Q: What are the starting sequences?

A: The target is ribonuclease P protein component 2 from the DPANN group: MLSSSLREKRHYLALELLSEASLSQDQARNALQSAVKDFLGSAEAGTAGMQIIELKPLKEKGGKKYGLFVMRGILSINRKKVLKTRAALSLISEIGGKKASCTVLGVSGTLRALREKFLK

The starting binder is: MGKAYIDVKHIIEEALRMIKGKDPQRVIKRLQKVLAEKRDEFIDPEQFERAFKIVERYLEKVDKEEDEEGKEDVLLELIVELGEELRRS

Every structure and binding effect here comes from computation, not measurement.

Q: How does the binder sit?

A: Its fourth helix lies along a target helix, with binder Leu76, Ile79 and Val80 covering target Phe39, Leu83, Ala87 and Leu91. From its first helix, Lys9 and Ile12 also reach target Leu91. Binder Glu72 and Glu84 form salt bridges with target Lys84 and Arg86.

Q: Assume binder Leu76 to Met and Arg87 to Pro are introduced. Is binding predicted to drop?

A: No, it is predicted to stay level, so neither is kept. Met76, still hydrophobic, holds target Phe39, Leu83 and Lys84 and adds Ala87. Pro87 gives up arginine's hydrogen bonds, perhaps offset by new contacts from binder Leu16 and Ile79.

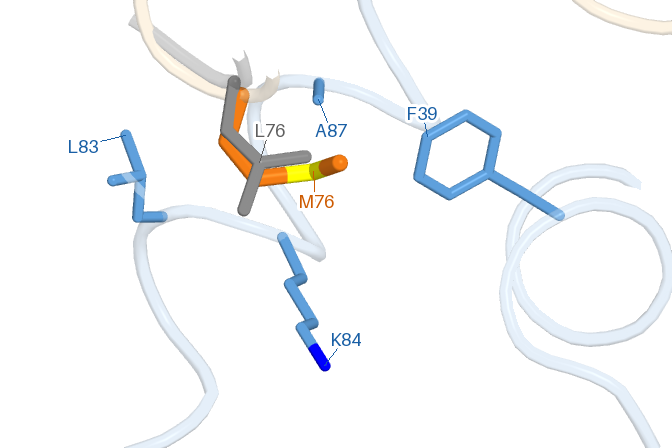
Leu76 to Met beside target Phe39, Leu83, Lys84 and Ala87, with the old side chain gray, the new orange and target residues blue. The close-ups each come from a single predicted structure, whose polar contacts are dashed; the text counts only contacts that most of the models share.

Q: If the binder carried Ile6 to Phe, would predicted binding get stronger?

A: No, it would stay about the same. Either side chain in this loop rests against target Lys99, so the ring finds no new partner.

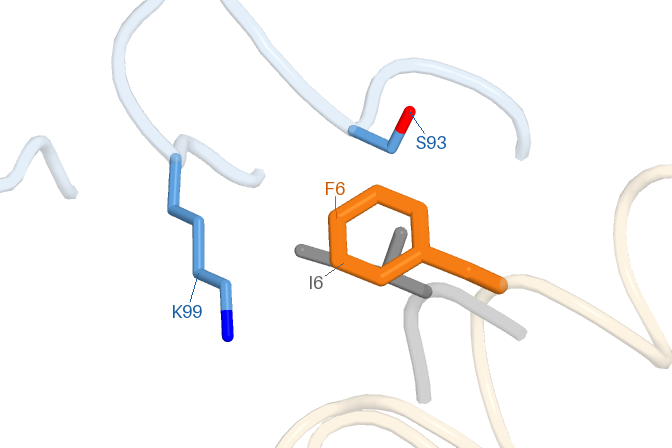
Ile6 to Phe near target Ser93 and Lys99.

Q: If we introduced Asp73 to Leu and Ile79 to Tyr, should we expect improvement?

A: No, expect a steep decline, with no reliable placement of the binder. Asp73 originally meets target Leu83, while Ile79 fits against target Ala87 and Leu91. Tyrosine may be too bulky there, though either substitution could be responsible.

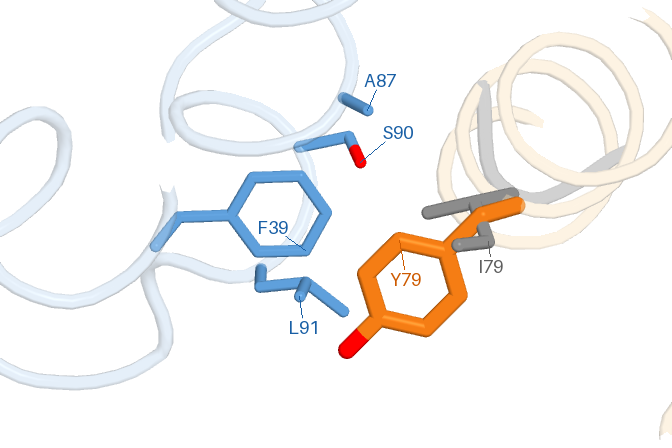
Ile79 to Tyr, overlaid on the earlier pose, with target Phe39, Ala87, Ser90 and Leu91.

Q: Explain how Lys9 to Ile, Glu13 to Tyr, Asp73 to Asn and Glu77 to Phe change binding.

A: They erode predicted binding. Tyr13 settles against target Leu91, and Phe77 keeps target Leu83, which Asn73 only grazes. Ile9 loses lysine's packing and hydrogen bond to target Ser93, a plausible but unisolated cause.

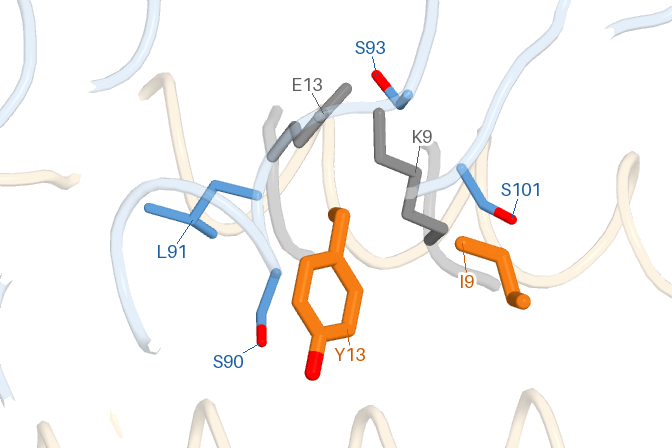
Lys9 to Ile and Glu13 to Tyr, old binder overlaid on the new pose, with target Ser90, Leu91, Ser93 and Ser101.

Q: Is a variant with Tyr5 to Pro, Lys9 to Arg, Glu68 to Pro and Asp73 to Glu an improvement or a regression?

A: A predicted regression, and the binder shifts. Pro5 loses tyrosine's hydrogen bond to the target Ile92 backbone, while Arg9 still bonds to target Ser93 and Glu73 still touches target Leu83. Pro68, away from the interface, might disturb the fourth helix.

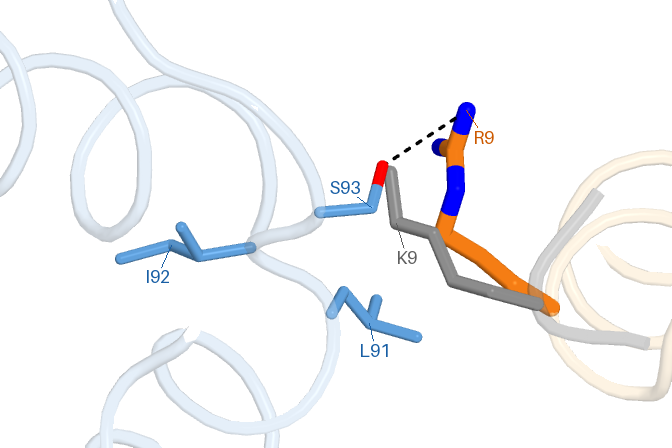
Lys9 to Arg beside target Leu91, Ile92 and Ser93.

Q: Assume Glu13 to Lys is introduced. Is binding predicted to drop?

A: No, it is predicted to rise, making this the current lead. In the first helix, glutamate only brushes target Leu91, whereas lysine packs against it and hydrogen-bonds to its backbone. Lysine's amine can donate to a backbone carbonyl, which a carboxylate cannot, and that probably explains the gain.

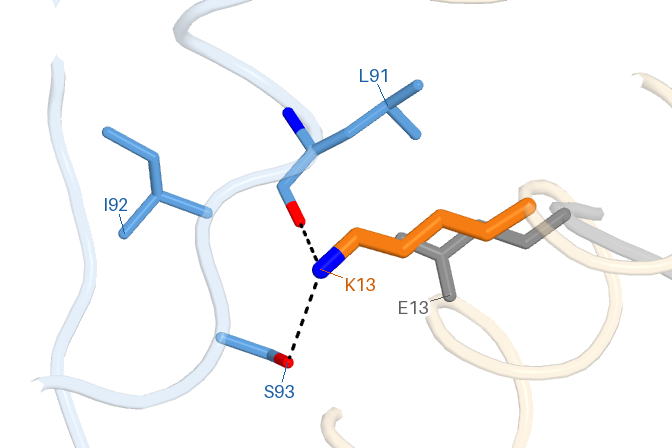
Glu13 to Lys beside target Leu91, Ile92 and Ser93.

Q: If the current lead carried Arg87 to Ala, would predicted binding get stronger?

A: No, it would stay about the same. Alanine loses the hydrogen bond to target Thr103 and hardly reaches Ser101, so this tail arginine's contacts appear dispensable.

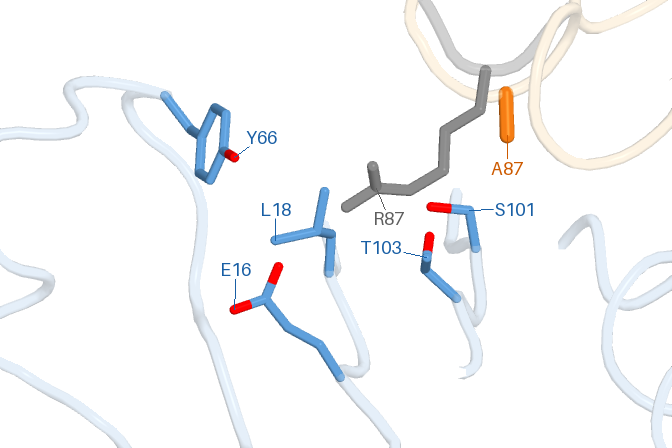
Arg87 to Ala near target Glu16, Leu18, Tyr66, Ser101 and Thr103.

Q: If we introduced Arg17 to Phe and Leu76 to Arg, should we expect improvement?

A: No, expect a large decline and no dependable pose. Binder Arg17 has no lasting target contact, so suspicion falls on Arg76, which would put a charge against target Phe39 and Leu83, next to positive Lys84.

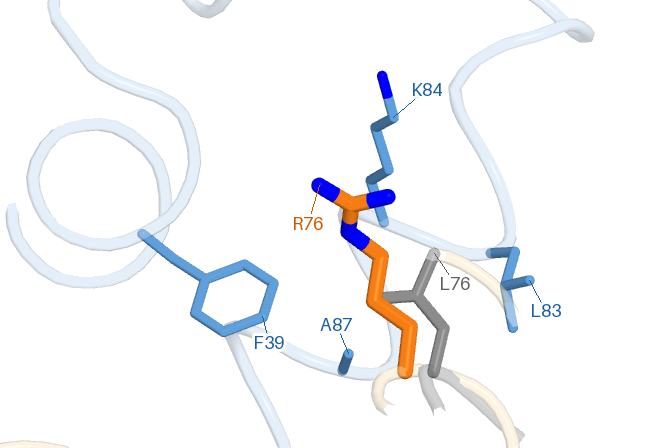
Leu76 to Arg with target Phe39, Leu83, Lys84 and Ala87.

Q: Explain how Lys9 to Arg and Val80 to Ile change binding.

A: They boost predicted binding, and both enter the current lead. Arg9 hydrogen-bonds to the backbone of target Ile92 and Ala100, where lysine reaches Ser90 and Ile92. The larger Ile80 keeps target Arg86 and Ala87 and adds Leu83. Neither earns sole credit, and Arg9 also appears in round five's regression, so context seems to matter.

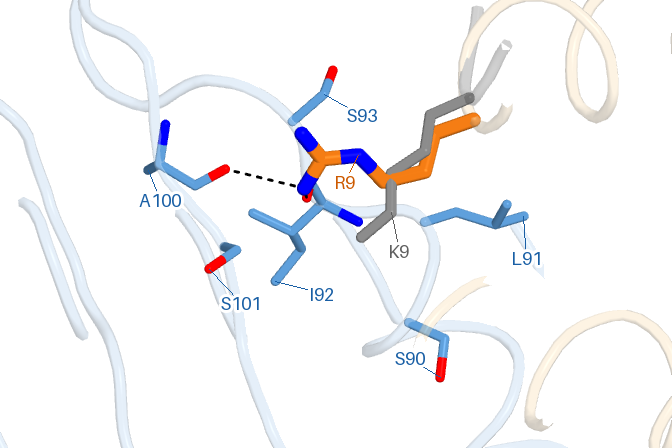
Lys9 to Arg among target Ser90, Leu91, Ile92, Ser93, Ala100 and Ser101.

Q: Is Leu76 to Glu an improvement or a regression over the current lead?

A: A severe predicted regression, leaving no trustworthy pose. Leucine covers target Phe39, Leu83, Lys84 and Ala87, and burying a carboxylate there is probably costly. With methionine tolerated and the arginine variant also falling sharply, this position seems to need a hydrophobic side chain.

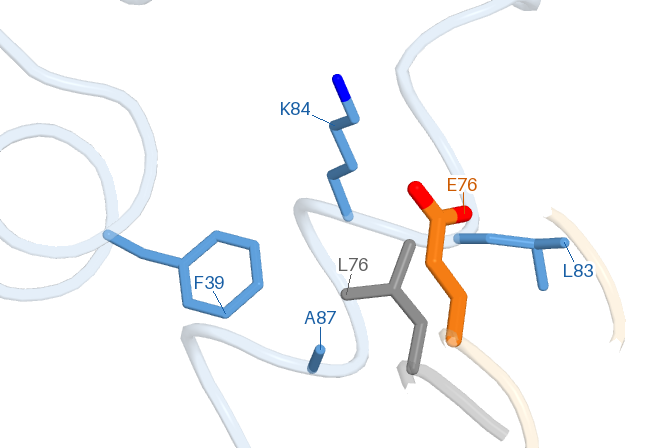
Leu76 to Glu with target Phe39, Leu83, Lys84 and Ala87.

Q: Assume Ala15 to Val, Glu49 to Gln, Leu78 to Met and Arg88 to Leu are introduced. Is binding predicted to drop?

A: No, it is predicted to rise, and all four join the current lead. Arg88 has no stable partner, but Leu88 nestles among target Leu18, Ser19, Leu68, Lys99 and Ala100, its backbone hydrogen-bonding to Ser101. This largely hydrophobic anchor is the likeliest cause, although the other three, off the interface, could help the fold.

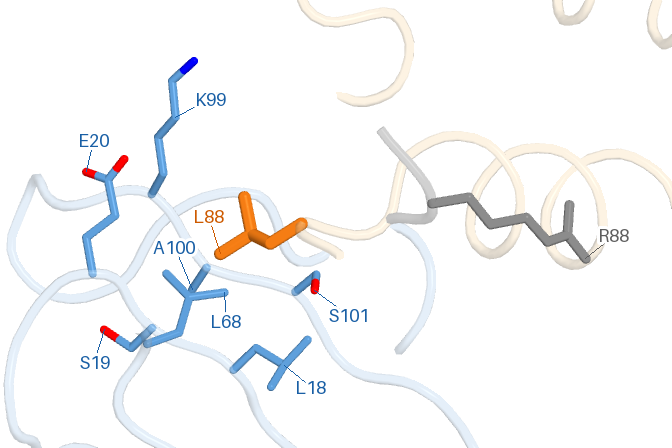
Arg88 to Leu, old binder overlaid on the new pose, with target Leu18, Ser19, Glu20, Leu68, Lys99, Ala100 and Ser101.

Q: If the current lead carried Arg9 to Gly, would predicted binding get stronger?

A: No, it would weaken instead. Glycine forfeits the packing on target Leu91 and Ser93 and the bond to the Ile92 backbone. Binder Ile12 also leaves Leu91, and a new salt bridge from binder Asp7 to target Lys99 apparently cannot compensate.

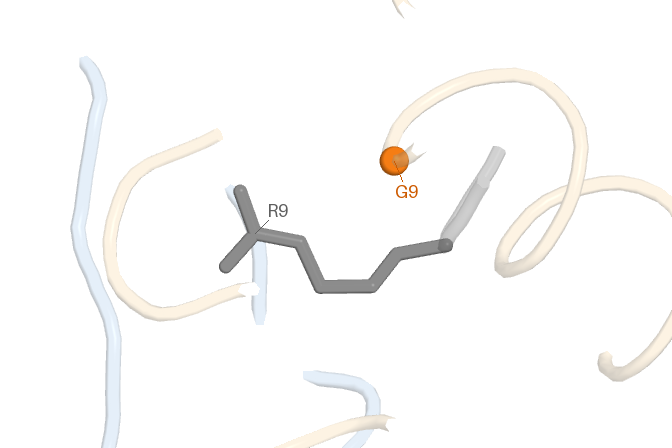
Arg9 to Gly, old binder overlaid on the new pose, with no target residue close enough to draw.

Q: If we introduced Tyr5 to Trp, Asp73 to Trp, Glu77 to Val and Glu84 to Asp, should we expect improvement?

A: No, expect no meaningful change, so none is kept. Trp73 meets target Leu83 as aspartate does. Positions 5 and 77 still just skim target Lys99 and Leu83, and Asp84 loses only a faint contact with target Arg86. These look like permissive edge positions.

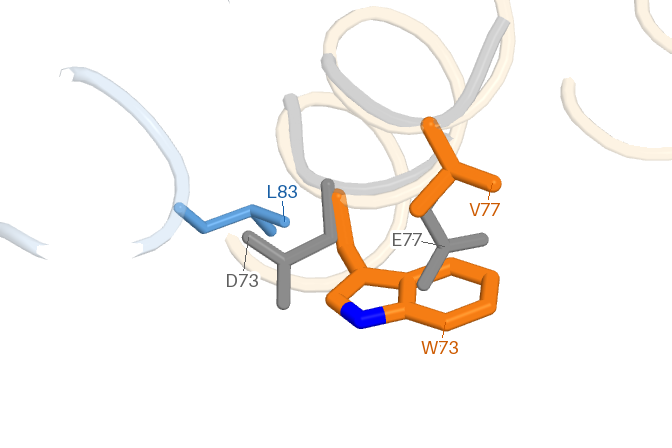
Asp73 to Trp and Glu77 to Val beside target Leu83.

Q: Explain how Ile79 to Trp changes binding.

A: It erodes predicted binding. Tryptophan keeps target Phe39, Ala87 and Leu91, but binder Arg9 and Ile12 lose their packing on Leu91, and Lys13 its hydrogen bond. The ring probably crowds out the first helix, consistent with the tyrosine variant.

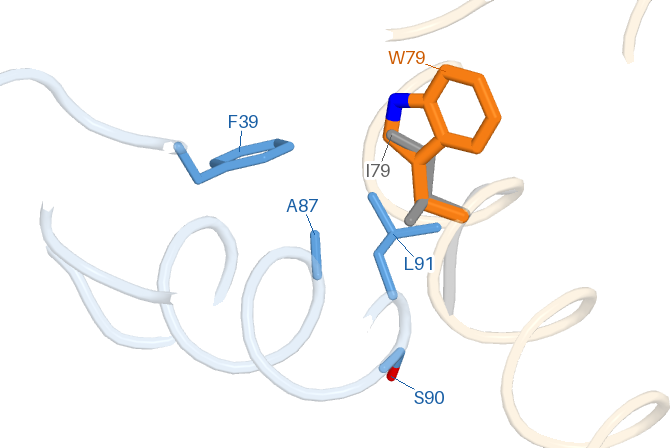
Ile79 to Trp with target Phe39, Ala87, Ser90 and Leu91.

Q: Is a variant with Ile12 to Thr, Glu77 to Pro, Ile80 to Met and Arg87 to Ile an improvement or a regression?

A: A large predicted regression, with the binder's position uncertain. Proline could break the fourth helix, threonine offers target Leu91 less hydrophobic surface, and methionine may fit differently against target Arg86 and Ala87. Ile87 cannot keep arginine's bonds to target Glu16 and Thr103, though alanine is tolerated there. The causes cannot be separated.

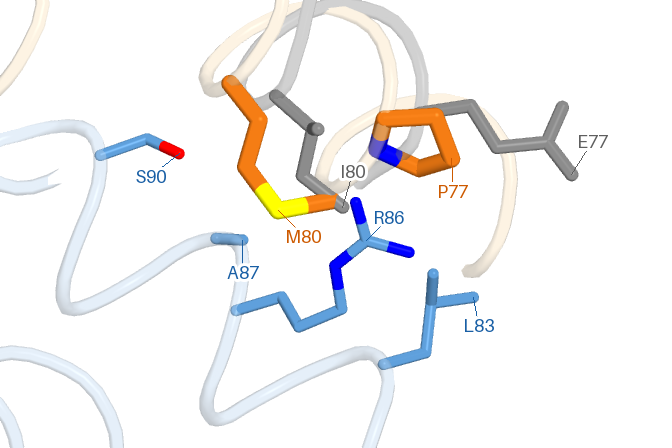
Ile80 to Met and Glu77 to Pro, overlaid on the earlier pose, with target Leu83, Arg86, Ala87 and Ser90.

Q: Assume Arg9 to His and Ser89 to Tyr are introduced. Is binding predicted to drop?

A: Yes, it is predicted to drop. Tyr89 gains packing on target Leu68, but His9 keeps only target Ser93, losing Leu91 and the Ile92 backbone bond. Like isoleucine and glycine, histidine is probably too short.

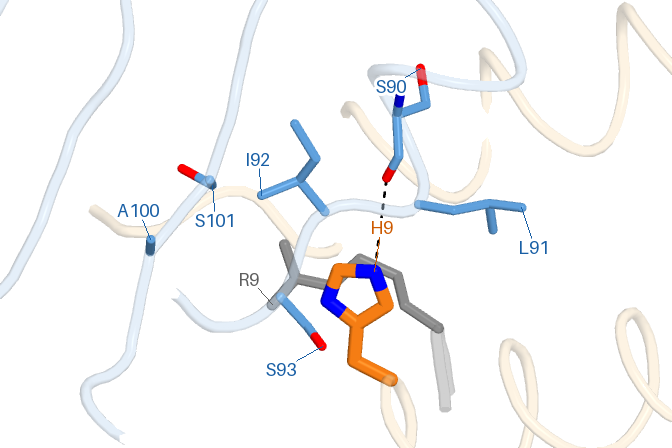
Arg9 to His among target Ser90, Leu91, Ile92, Ser93, Ala100 and Ser101.

Q: If the current lead carried Ile11 to Val and Ser89 to Gln, would predicted binding get stronger?

A: No, it would stay about the same, so neither is kept. Binder position 11 stays off the interface, and terminal Gln89, like serine, only brushes target Tyr66 and Leu68.

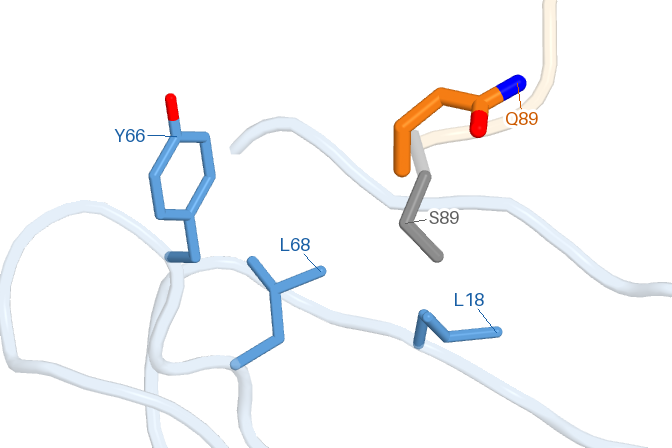
Ser89 to Gln near target Leu18, Tyr66 and Leu68.

Q: Which design is best overall?

A: The round eleven design, predicted to bind far better than the start, with a confidently modelled interface. It carries Lys9 to Arg, Glu13 to Lys, Ala15 to Val, Glu49 to Gln, Leu78 to Met, Val80 to Ile and Arg88 to Leu.

Its sequence is: MGKAYIDVRHIIKEVLRMIKGKDPQRVIKRLQKVLAEKRDEFIDPEQFQRAFKIVERYLEKVDKEEDEEGKEDVLLEMIIELGEELRLS

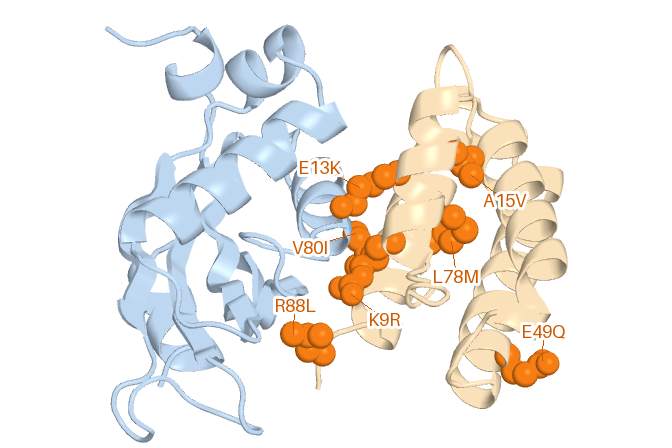
The final complex, target pale blue and binder pale orange, with side chains that differ from the start as orange spheres.

Q: What does this target want from a binder?

A: The predictions favor aliphatic side chains at binder positions 12, 16, 76, 79 and 80, covering target Phe39, Leu83, Ala87 and Leu91. They favor long hydrogen-bond donors, Arg9 and Lys13, reaching the backbone of target Ile92 and Leu91, and probably a leucine at binder 88 beside target Leu18 and Leu68. Binder positions 6, 73 and 87 appear more forgiving. They argue against charge at binder 76, large rings at 79, short side chains at 9 and, less certainly, proline in the fourth helix.